Student: The target is Gp34, or possibly one domain of it: MAHDLQKMMDGELVRLQLEIKKEQERRLAEKMIPVFGVWQSPINQYEFADPEQAISCAAGLLDKVLREVKDDLSKEGGLQGWNGNLLRIYVQHVNESDFAVLQPYLKDK

The starting design is a 63-residue minibinder: SDEIIELAVAAFIEYAKEALKKPGIYDATIPLPVDENATEEELLEAIKKTGNKNAFILLLKKQ

Predicted starting complex, target first:
């Protein structure tokens, strides 16, 4: 929902602040759900509900990176052209409300 | 060789299974200094502990 703050009366701003606070307090009571992610610098990010799928994704990316490093090592100059890809696997906990927003974007495989 | 790559990926899988039980960020590519004369078991343990591809790079250079 978009709000145009510059056009709101002061009373409307106070009511919005109270509604936000109430929703934040309600969310504190929600259960926390783990989301598992894989990030490969600079642009590849994948998030999963299933940790085994996140591990499989990260393992495949690691295999690919290691094969690229092996190929670069066989070249004259060794790692001269290698920039390094930062590969991360992570887990973060989100509340039920945020999980519902994320769920359509989570990978299945 | 390809055997070292397969060993490293398998060690990462075991490391990641344990690491994902807690909130956190775990890098597979953070350098870990290892002696180039390290045994395969020492390299595997370093890899398993950190998921660190720099230990793998030293192994690949040995090939």
């Amino acid at each position: 929902m978009a709000h145009d703050l510059q056009k709101m009366m002061d009373g409307e701003l106070v009511r919005l602040q109270l509604e936000i606070k109430k929703e934040q307090e309600r969310r504190l009571a929600e259960k926390m759900i783990p989301v598992f992610g894989v990030w490969q610098s600079p642009i590849n990010q994948y998030e999963f509900a299933d940790p085994e799928q996140a591990i499989s994704c990260a393992a495949g990316l690691l295999d690919k990176v290691l094969r690229e490093v092996k190929d670069d090592l066989s070249k004259e100059g060794g790692l001269q052209g290698w920039n390094g890809n930062l590969l991360r696997i992570y887990v973060q906990h989100v509340n039920e409300s945020d999980f519902a927003v994320l769920q359509p974007y989570l990978k299945d495989k | 060789s390809d055997e070292i790559i397969e060993l490293a990926v398998a060690a990462f899988i075991e490391y990641a299974k344990e690491a994902l039980k807690k909130p956190g960020i775990y890098d597979a590519t953070i350098p870990l200094p290892v002696d180039e004369n390290a045994t395969e078991e020492e390299l595997l343990e370093a890899i398993k502990k950190t998921g660190n591809k720099n230990a793998f790079i030293l192994l690949l250079k040995k090939q």

Where do they meet?

Tutor: The binder's first helix lies along a helical face of the target that includes Ile55, Ala59, Leu62 and Leu66. A binder loop hydrogen-bonds to the backbone of the target strand at Leu87, Ile89 and Val91, and the binder's third helix reaches the target's Val69, Leu73 and Trp82. All structures and changes in binding here are computed predictions, unconfirmed by measurement.

Student: With the start as our working design, what does K61Y do?

Tutor: The binder's Lys61, in the third helix, rests against target Leu73. The mutant ranks about the same. Tyrosine lies against target Trp82 instead, so it may simply trade one contact for another. A mutation is kept only if it improves the ranking, so this one is dropped.

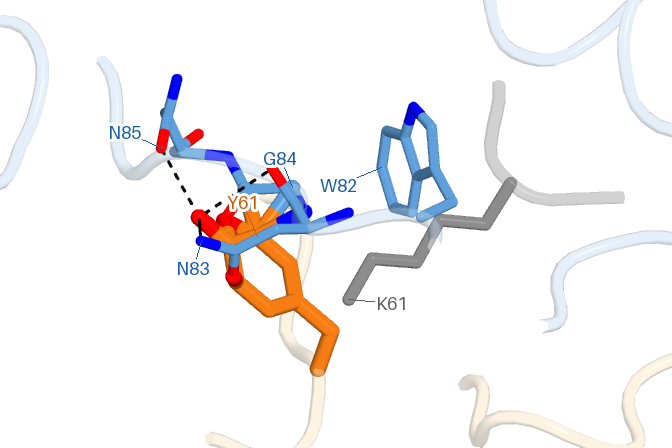
K61Y near target Trp82 and Asn85, with the old binder overlaid on the new pose, the old side chain gray, the new one orange and target residues blue. Throughout, dashed lines are the polar contacts of just the one model drawn; only those that persist from model to model count as bonds in the text.

Student: What about G24K, in the loop?

Tutor: Gly24 makes a backbone hydrogen bond with target Val91. By the model, the mutant is about as likely to bind. The binder shifts and lysine only grazes Val91, but new contacts with target Ile89 and Pro51 may offset the losses.

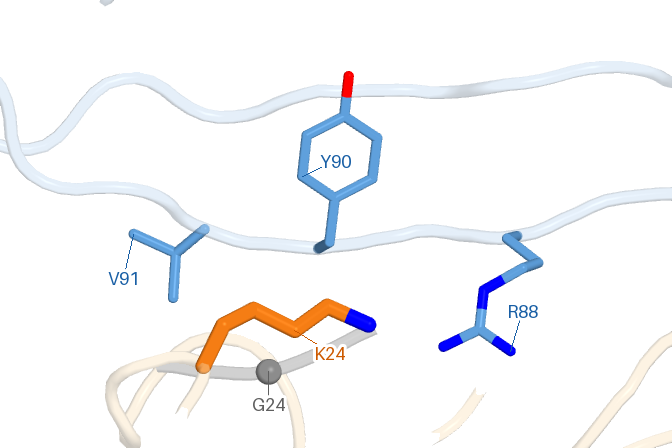
G24K beside target Arg88, Tyr90 and Val91.

Student: And I13E, in the first helix?

Tutor: Ile13 lies against target Ile55 and Ala59. The ranking hardly moves. Glutamate touches the same pair, probably through the nonpolar stem of its side chain.

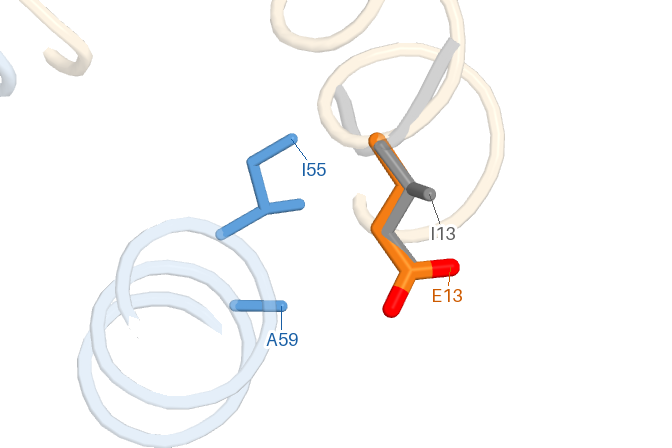
I13E with target Ile55 and Ala59.

Student: One turn earlier, how does V9H fare?

Tutor: Val9 sits among target Ala59, Leu62 and Asp63. This mutant is expected to be a weaker binder. It has no reliable predicted placement, so its contacts are unknown, but a larger, polar ring plausibly fits poorly where a compact hydrophobic group sat.

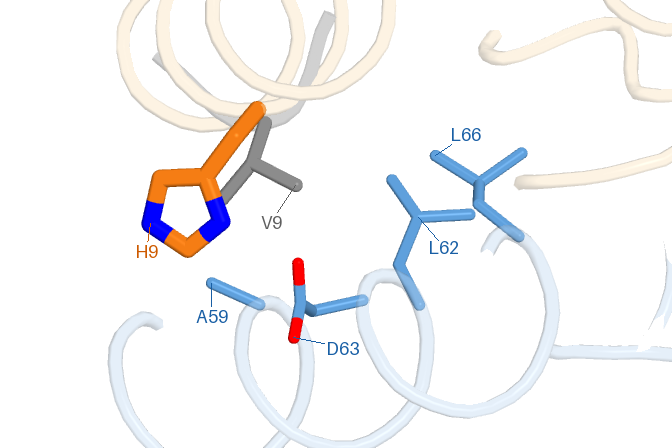
V9H among target Ala59, Leu62, Asp63 and Leu66.

Student: What happens with I13F?

Tutor: This again replaces the isoleucine touching target Ile55 and Ala59, and it ranks worse. The model cannot place the mutant with confidence. Since flexible glutamate is tolerated here, the trouble may be the rigid bulk of the ring.

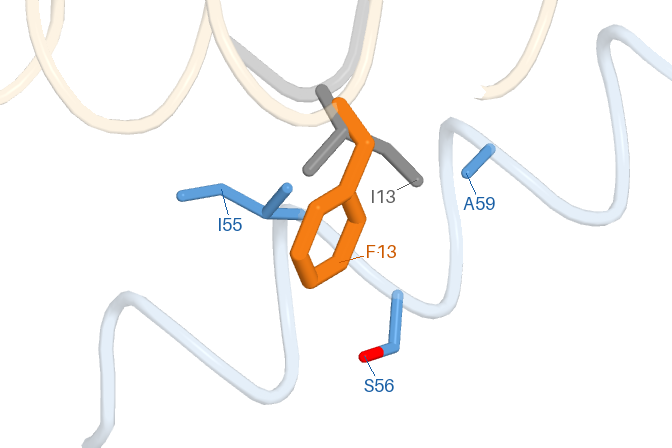
I13F near target Ile55, Ser56 and Ala59.

Student: What does P23M do?

Tutor: Pro23, in the binder's loop, leans on target His93. The mutant is less likely to bind, by the model, and its position is uncertain. Proline restricts the backbone, so it may help shape the loop for pairing with the target strand.

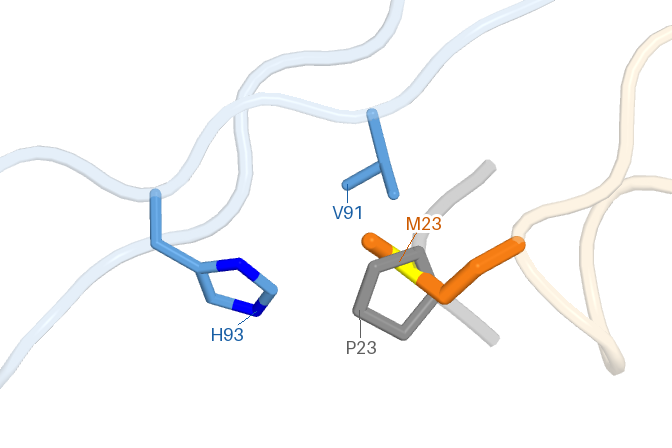
P23M beside target Val91 and His93.

Student: How about A8Q?

Tutor: Ala8, in the first helix, only brushes target Leu62 and Leu66. Expected binding is essentially unchanged. The longer glutamine makes fuller contact with Leu66, apparently without adding much.

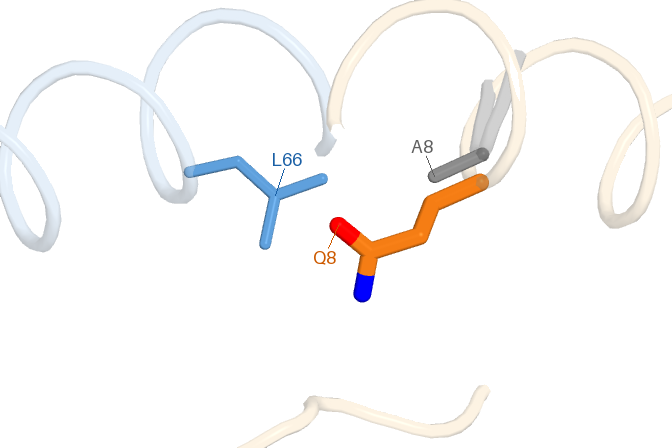
A8Q with target Leu66.

Student: And L60Y, in the third helix?

Tutor: Leu60 lies just within reach of target Leu66, Val69, Lys70 and Leu73. The mutant ranks about level with the working design. The binder settles differently, and tyrosine skims target Trp82, Asn83 and Gly84. Neither side chain is closely engaged, which may explain the indifference.

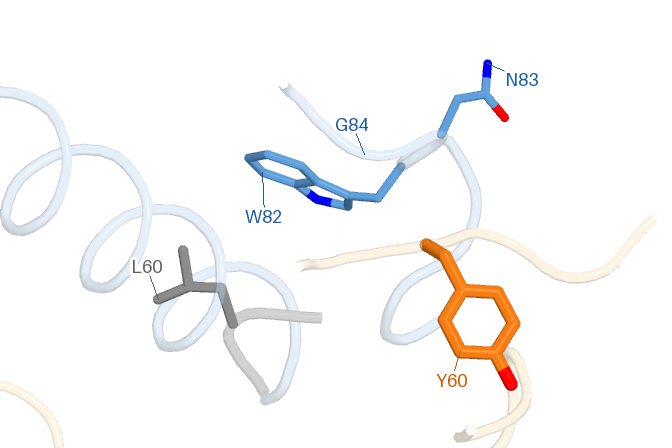
L60Y near target Trp82, Asn83 and Gly84, with the old binder overlaid on the new pose.

Student: What comes of L20E?

Tutor: Leu20, late in the first helix, nestles among target Phe36, Ile55, Ile89, Tyr90 and Val91. A weaker binder is expected. No dependable pose emerges, but a likely reason is the cost of stripping water from a charged group in such hydrophobic surroundings.

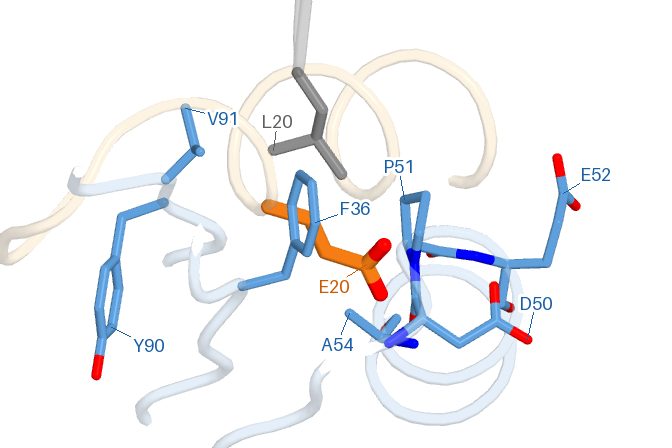
L20E overlaid on the earlier design's pose, near target Phe36, Pro51, Tyr90 and Val91.

Student: What about F56S?

Tutor: Phe56, in the third helix, touches target Leu62. The ranking stays about the same. Serine finds no lasting contact, and the binder shifts, bringing its Glu36, Leu43 and Ile57 against target Gln80, Val69 and Leu62, respectively. The ring seems dispensable, though the rearrangement may be compensating.

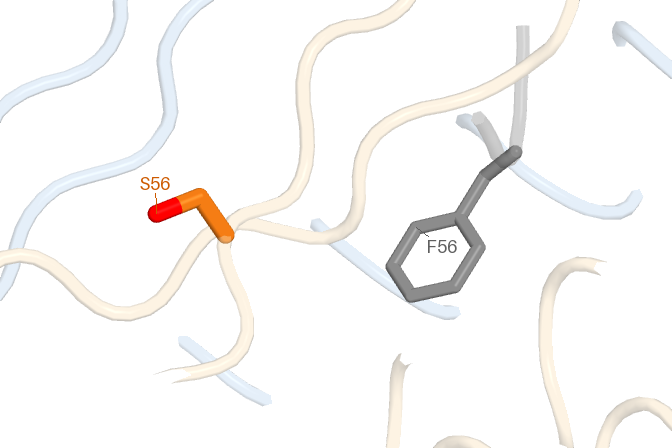
F56S with the old binder overlaid on the new pose and no target residue near enough to draw.

Student: How does L20Q fare?

Tutor: It replaces the leucine in the hydrophobic patch around target Phe36, Ile55 and Val91. By the model, binding is about as likely as before. Glutamine keeps those three contacts, touches target Pro51 and hydrogen-bonds to its backbone. Glutamine and glutamate are similar in shape, so the comparison suggests that this patch accepts some polarity but resists negative charge.

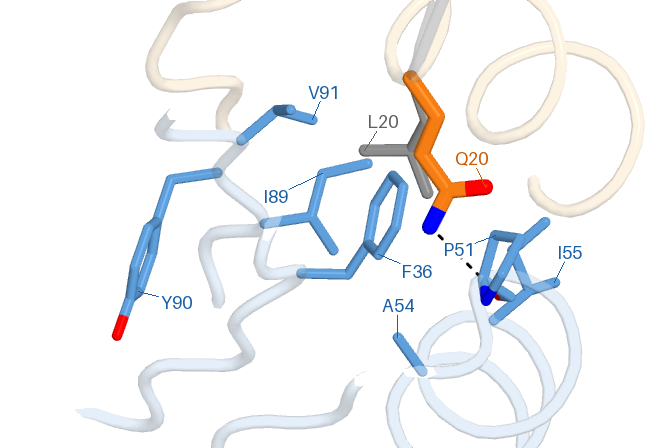
L20Q among target Phe36, Pro51, Ile55 and Val91.

Student: And V9A?

Tutor: This trims the valine lying against target Ala59, Leu62 and Asp63. The mutant ranks worse, with no trustworthy pose. Alanine probably leaves space unfilled. With histidine also unfavorable, the position seems to want something of valine's size and character.

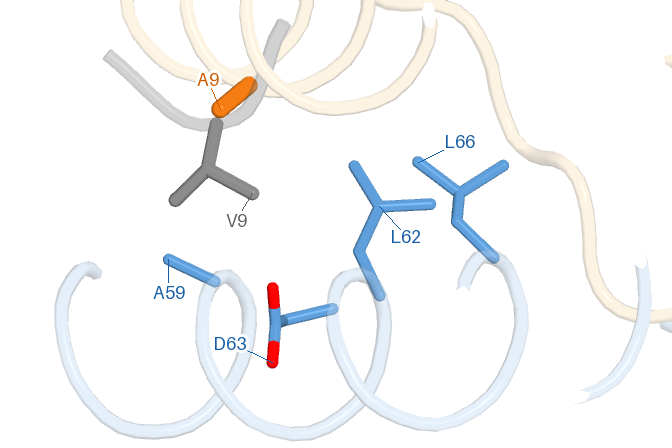
V9A among target Ala59, Leu62, Asp63 and Leu66.

Student: What does K53L do?

Tutor: Lys53, in the third helix, has no consistent contact with the target. The mutant is expected to be a far stronger binder, and it becomes the working design. Leucine settles against target Trp82, while binder Phe56 gains target Val69, and binder Ile57 gains target Leu73 and Leu79. A hydrophobic side chain suits tryptophan's broad ring, and it probably helps seat the whole helix on this patch.

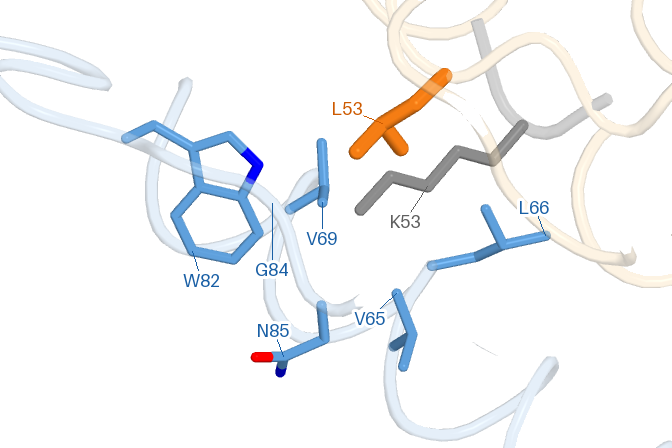
K53L near target Val65, Leu66, Val69 and Trp82.

Student: With Leu53 in place, what about I25E?

Tutor: In the starting structure, the loop's Ile25 lies on target Arg88 and Tyr90. The mutant ranks about the same as the working design. Glutamate holds no stable contact, even with positively charged Arg88, which suggests that this position contributes little.

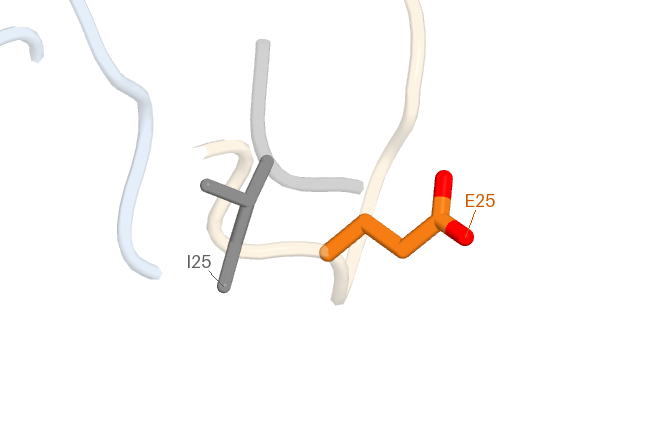
I25E with the old binder overlaid on the new pose and no target residue within drawing range.

Student: What does P23M do in this background?

Tutor: It again removes the loop proline next to target His93. The mutant is far less likely to bind, by the model. Methionine scarcely reaches His93, binder Phe12 loses target Ala59 and Ile89, and binder Leu20 loses target Val91. Despite some gains along the third helix, those losses fit the idea that proline helps position both the loop and the first helix.

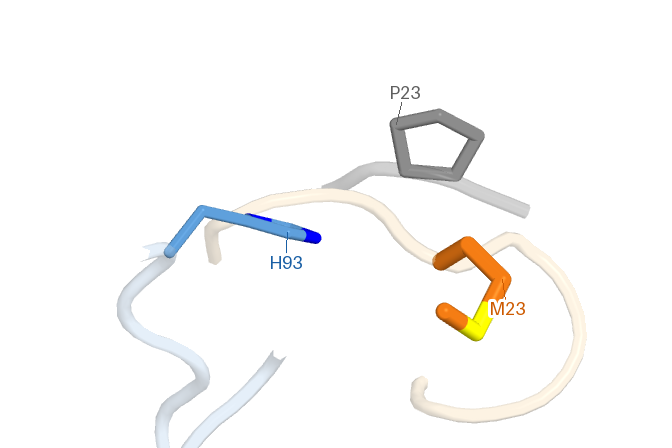
P23M beside target His93, with the old binder overlaid on the new pose.

Student: How about F56H?

Tutor: In the working design, Phe56 contacts target Leu66 and Val69. This mutant ranks far worse. Histidine makes no persistent contact, the binder moves, its Leu53 leaves target Trp82, and its loop loses contacts with target Leu87. A bulky polar ring may suit this hydrophobic surface poorly. Serine is tolerated, but it is smaller, and that mutant has no Leu53 contact to lose.

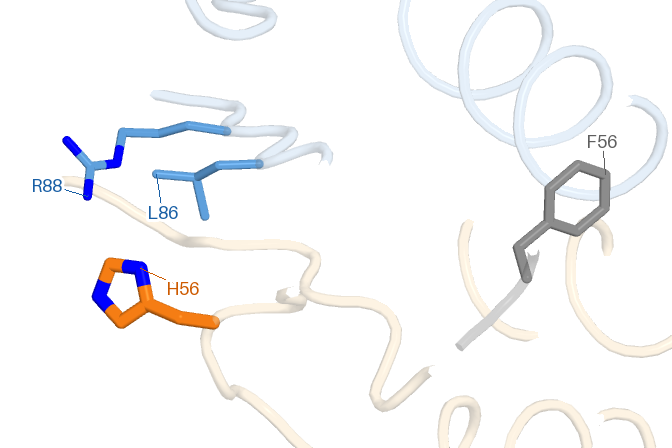
F56H near target Leu86 and Arg88, with the old binder overlaid on the new pose.

Student: And D2E?

Tutor: Asp2, at the start of the first helix, forms salt bridges with target Arg67 and Lys70. The mutant is expected to bind about equally well. Glutamate bridges only to Arg67, so one bridge may suffice, or small adjustments along the third helix may make up the difference.

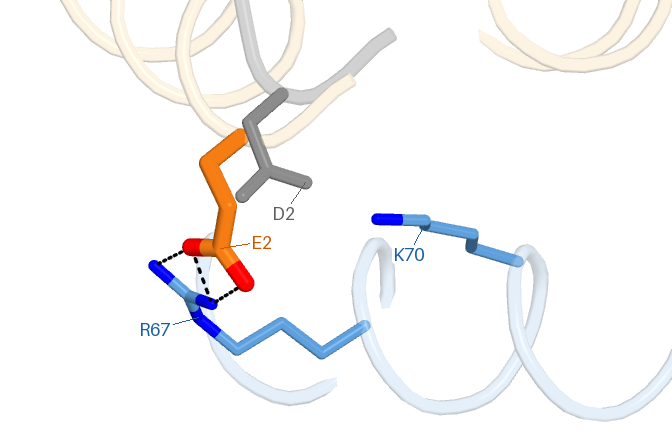
D2E with target Arg67 and Lys70.

Student: What happens with F56A?

Tutor: This removes the ring lying against target Leu66 and Val69. The mutant is more likely to bind, by the model, and becomes the working design. Alanine still touches Leu66, and binder Leu60 now meets both target residues, though a few contacts elsewhere are lost. Alanine is small, nonpolar and favorable in helices, a combination that serine and histidine lack, and it may let its neighbors fit more snugly.

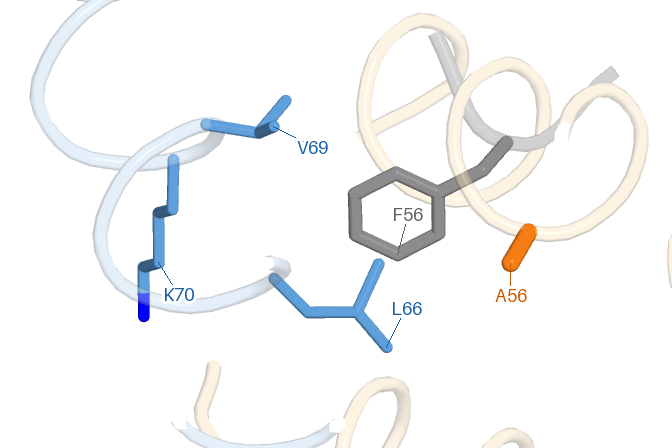
F56A near target Leu66, Val69 and Lys70.

Student: Which design is best overall?

Tutor: The one carrying K53L and F56A: SDEIIELAVAAFIEYAKEALKKPGIYDATIPLPVDENATEEELLEAIKKTGNLNAAILLLKKQ

It ranks far better than the start, and its predicted interface is moderately confident.

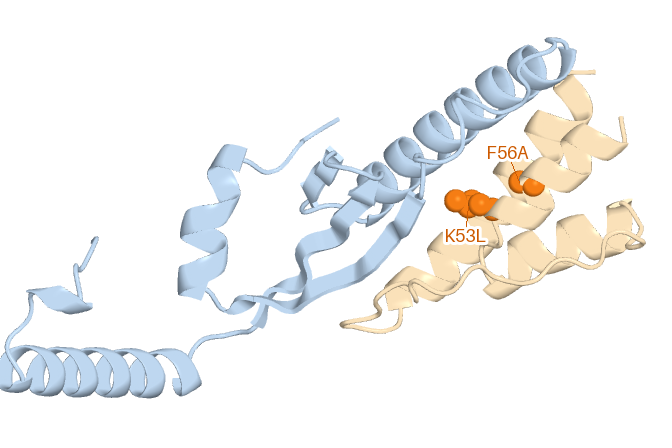
The final complex, with the target pale blue, the binder pale orange and the side chains changed by K53L and F56A as orange spheres.

Student: So what does this target want from a binder?

Tutor: The predictions favor a closely fitted, mostly hydrophobic face. On the binder's first helix, Ile5, Val9, Phe12 and Ile13 cover the target helix from Ile55 to Lys70, and Leu20 fills the patch by target Phe36 and Val91. Position 9 prefers valine to alanine or histidine. Position 13 accepts glutamate but disfavors phenylalanine, and position 20 does best uncharged.

In the binder's loop, the predictions favor keeping Pro23, beside the backbone bond from Gly24 to target Val91. Binder Asp2 pairs with target Arg67 and Lys70, and binder Asp27 with target Arg88, though no mutant tests removing either charge.

On the third helix, they favor leucine at 53, facing the region of target Trp82, and alanine at 56, with binder Ile57 and Leu60 covering target Leu66, Val69 and Trp82. Leu53 is not among the final design's steady contacts, so part of its benefit may be indirect. Avoid a polar ring at 56, and do not assume that a larger hydrophobic side chain helps: at both 13 and 56, a smaller one ranks better than phenylalanine.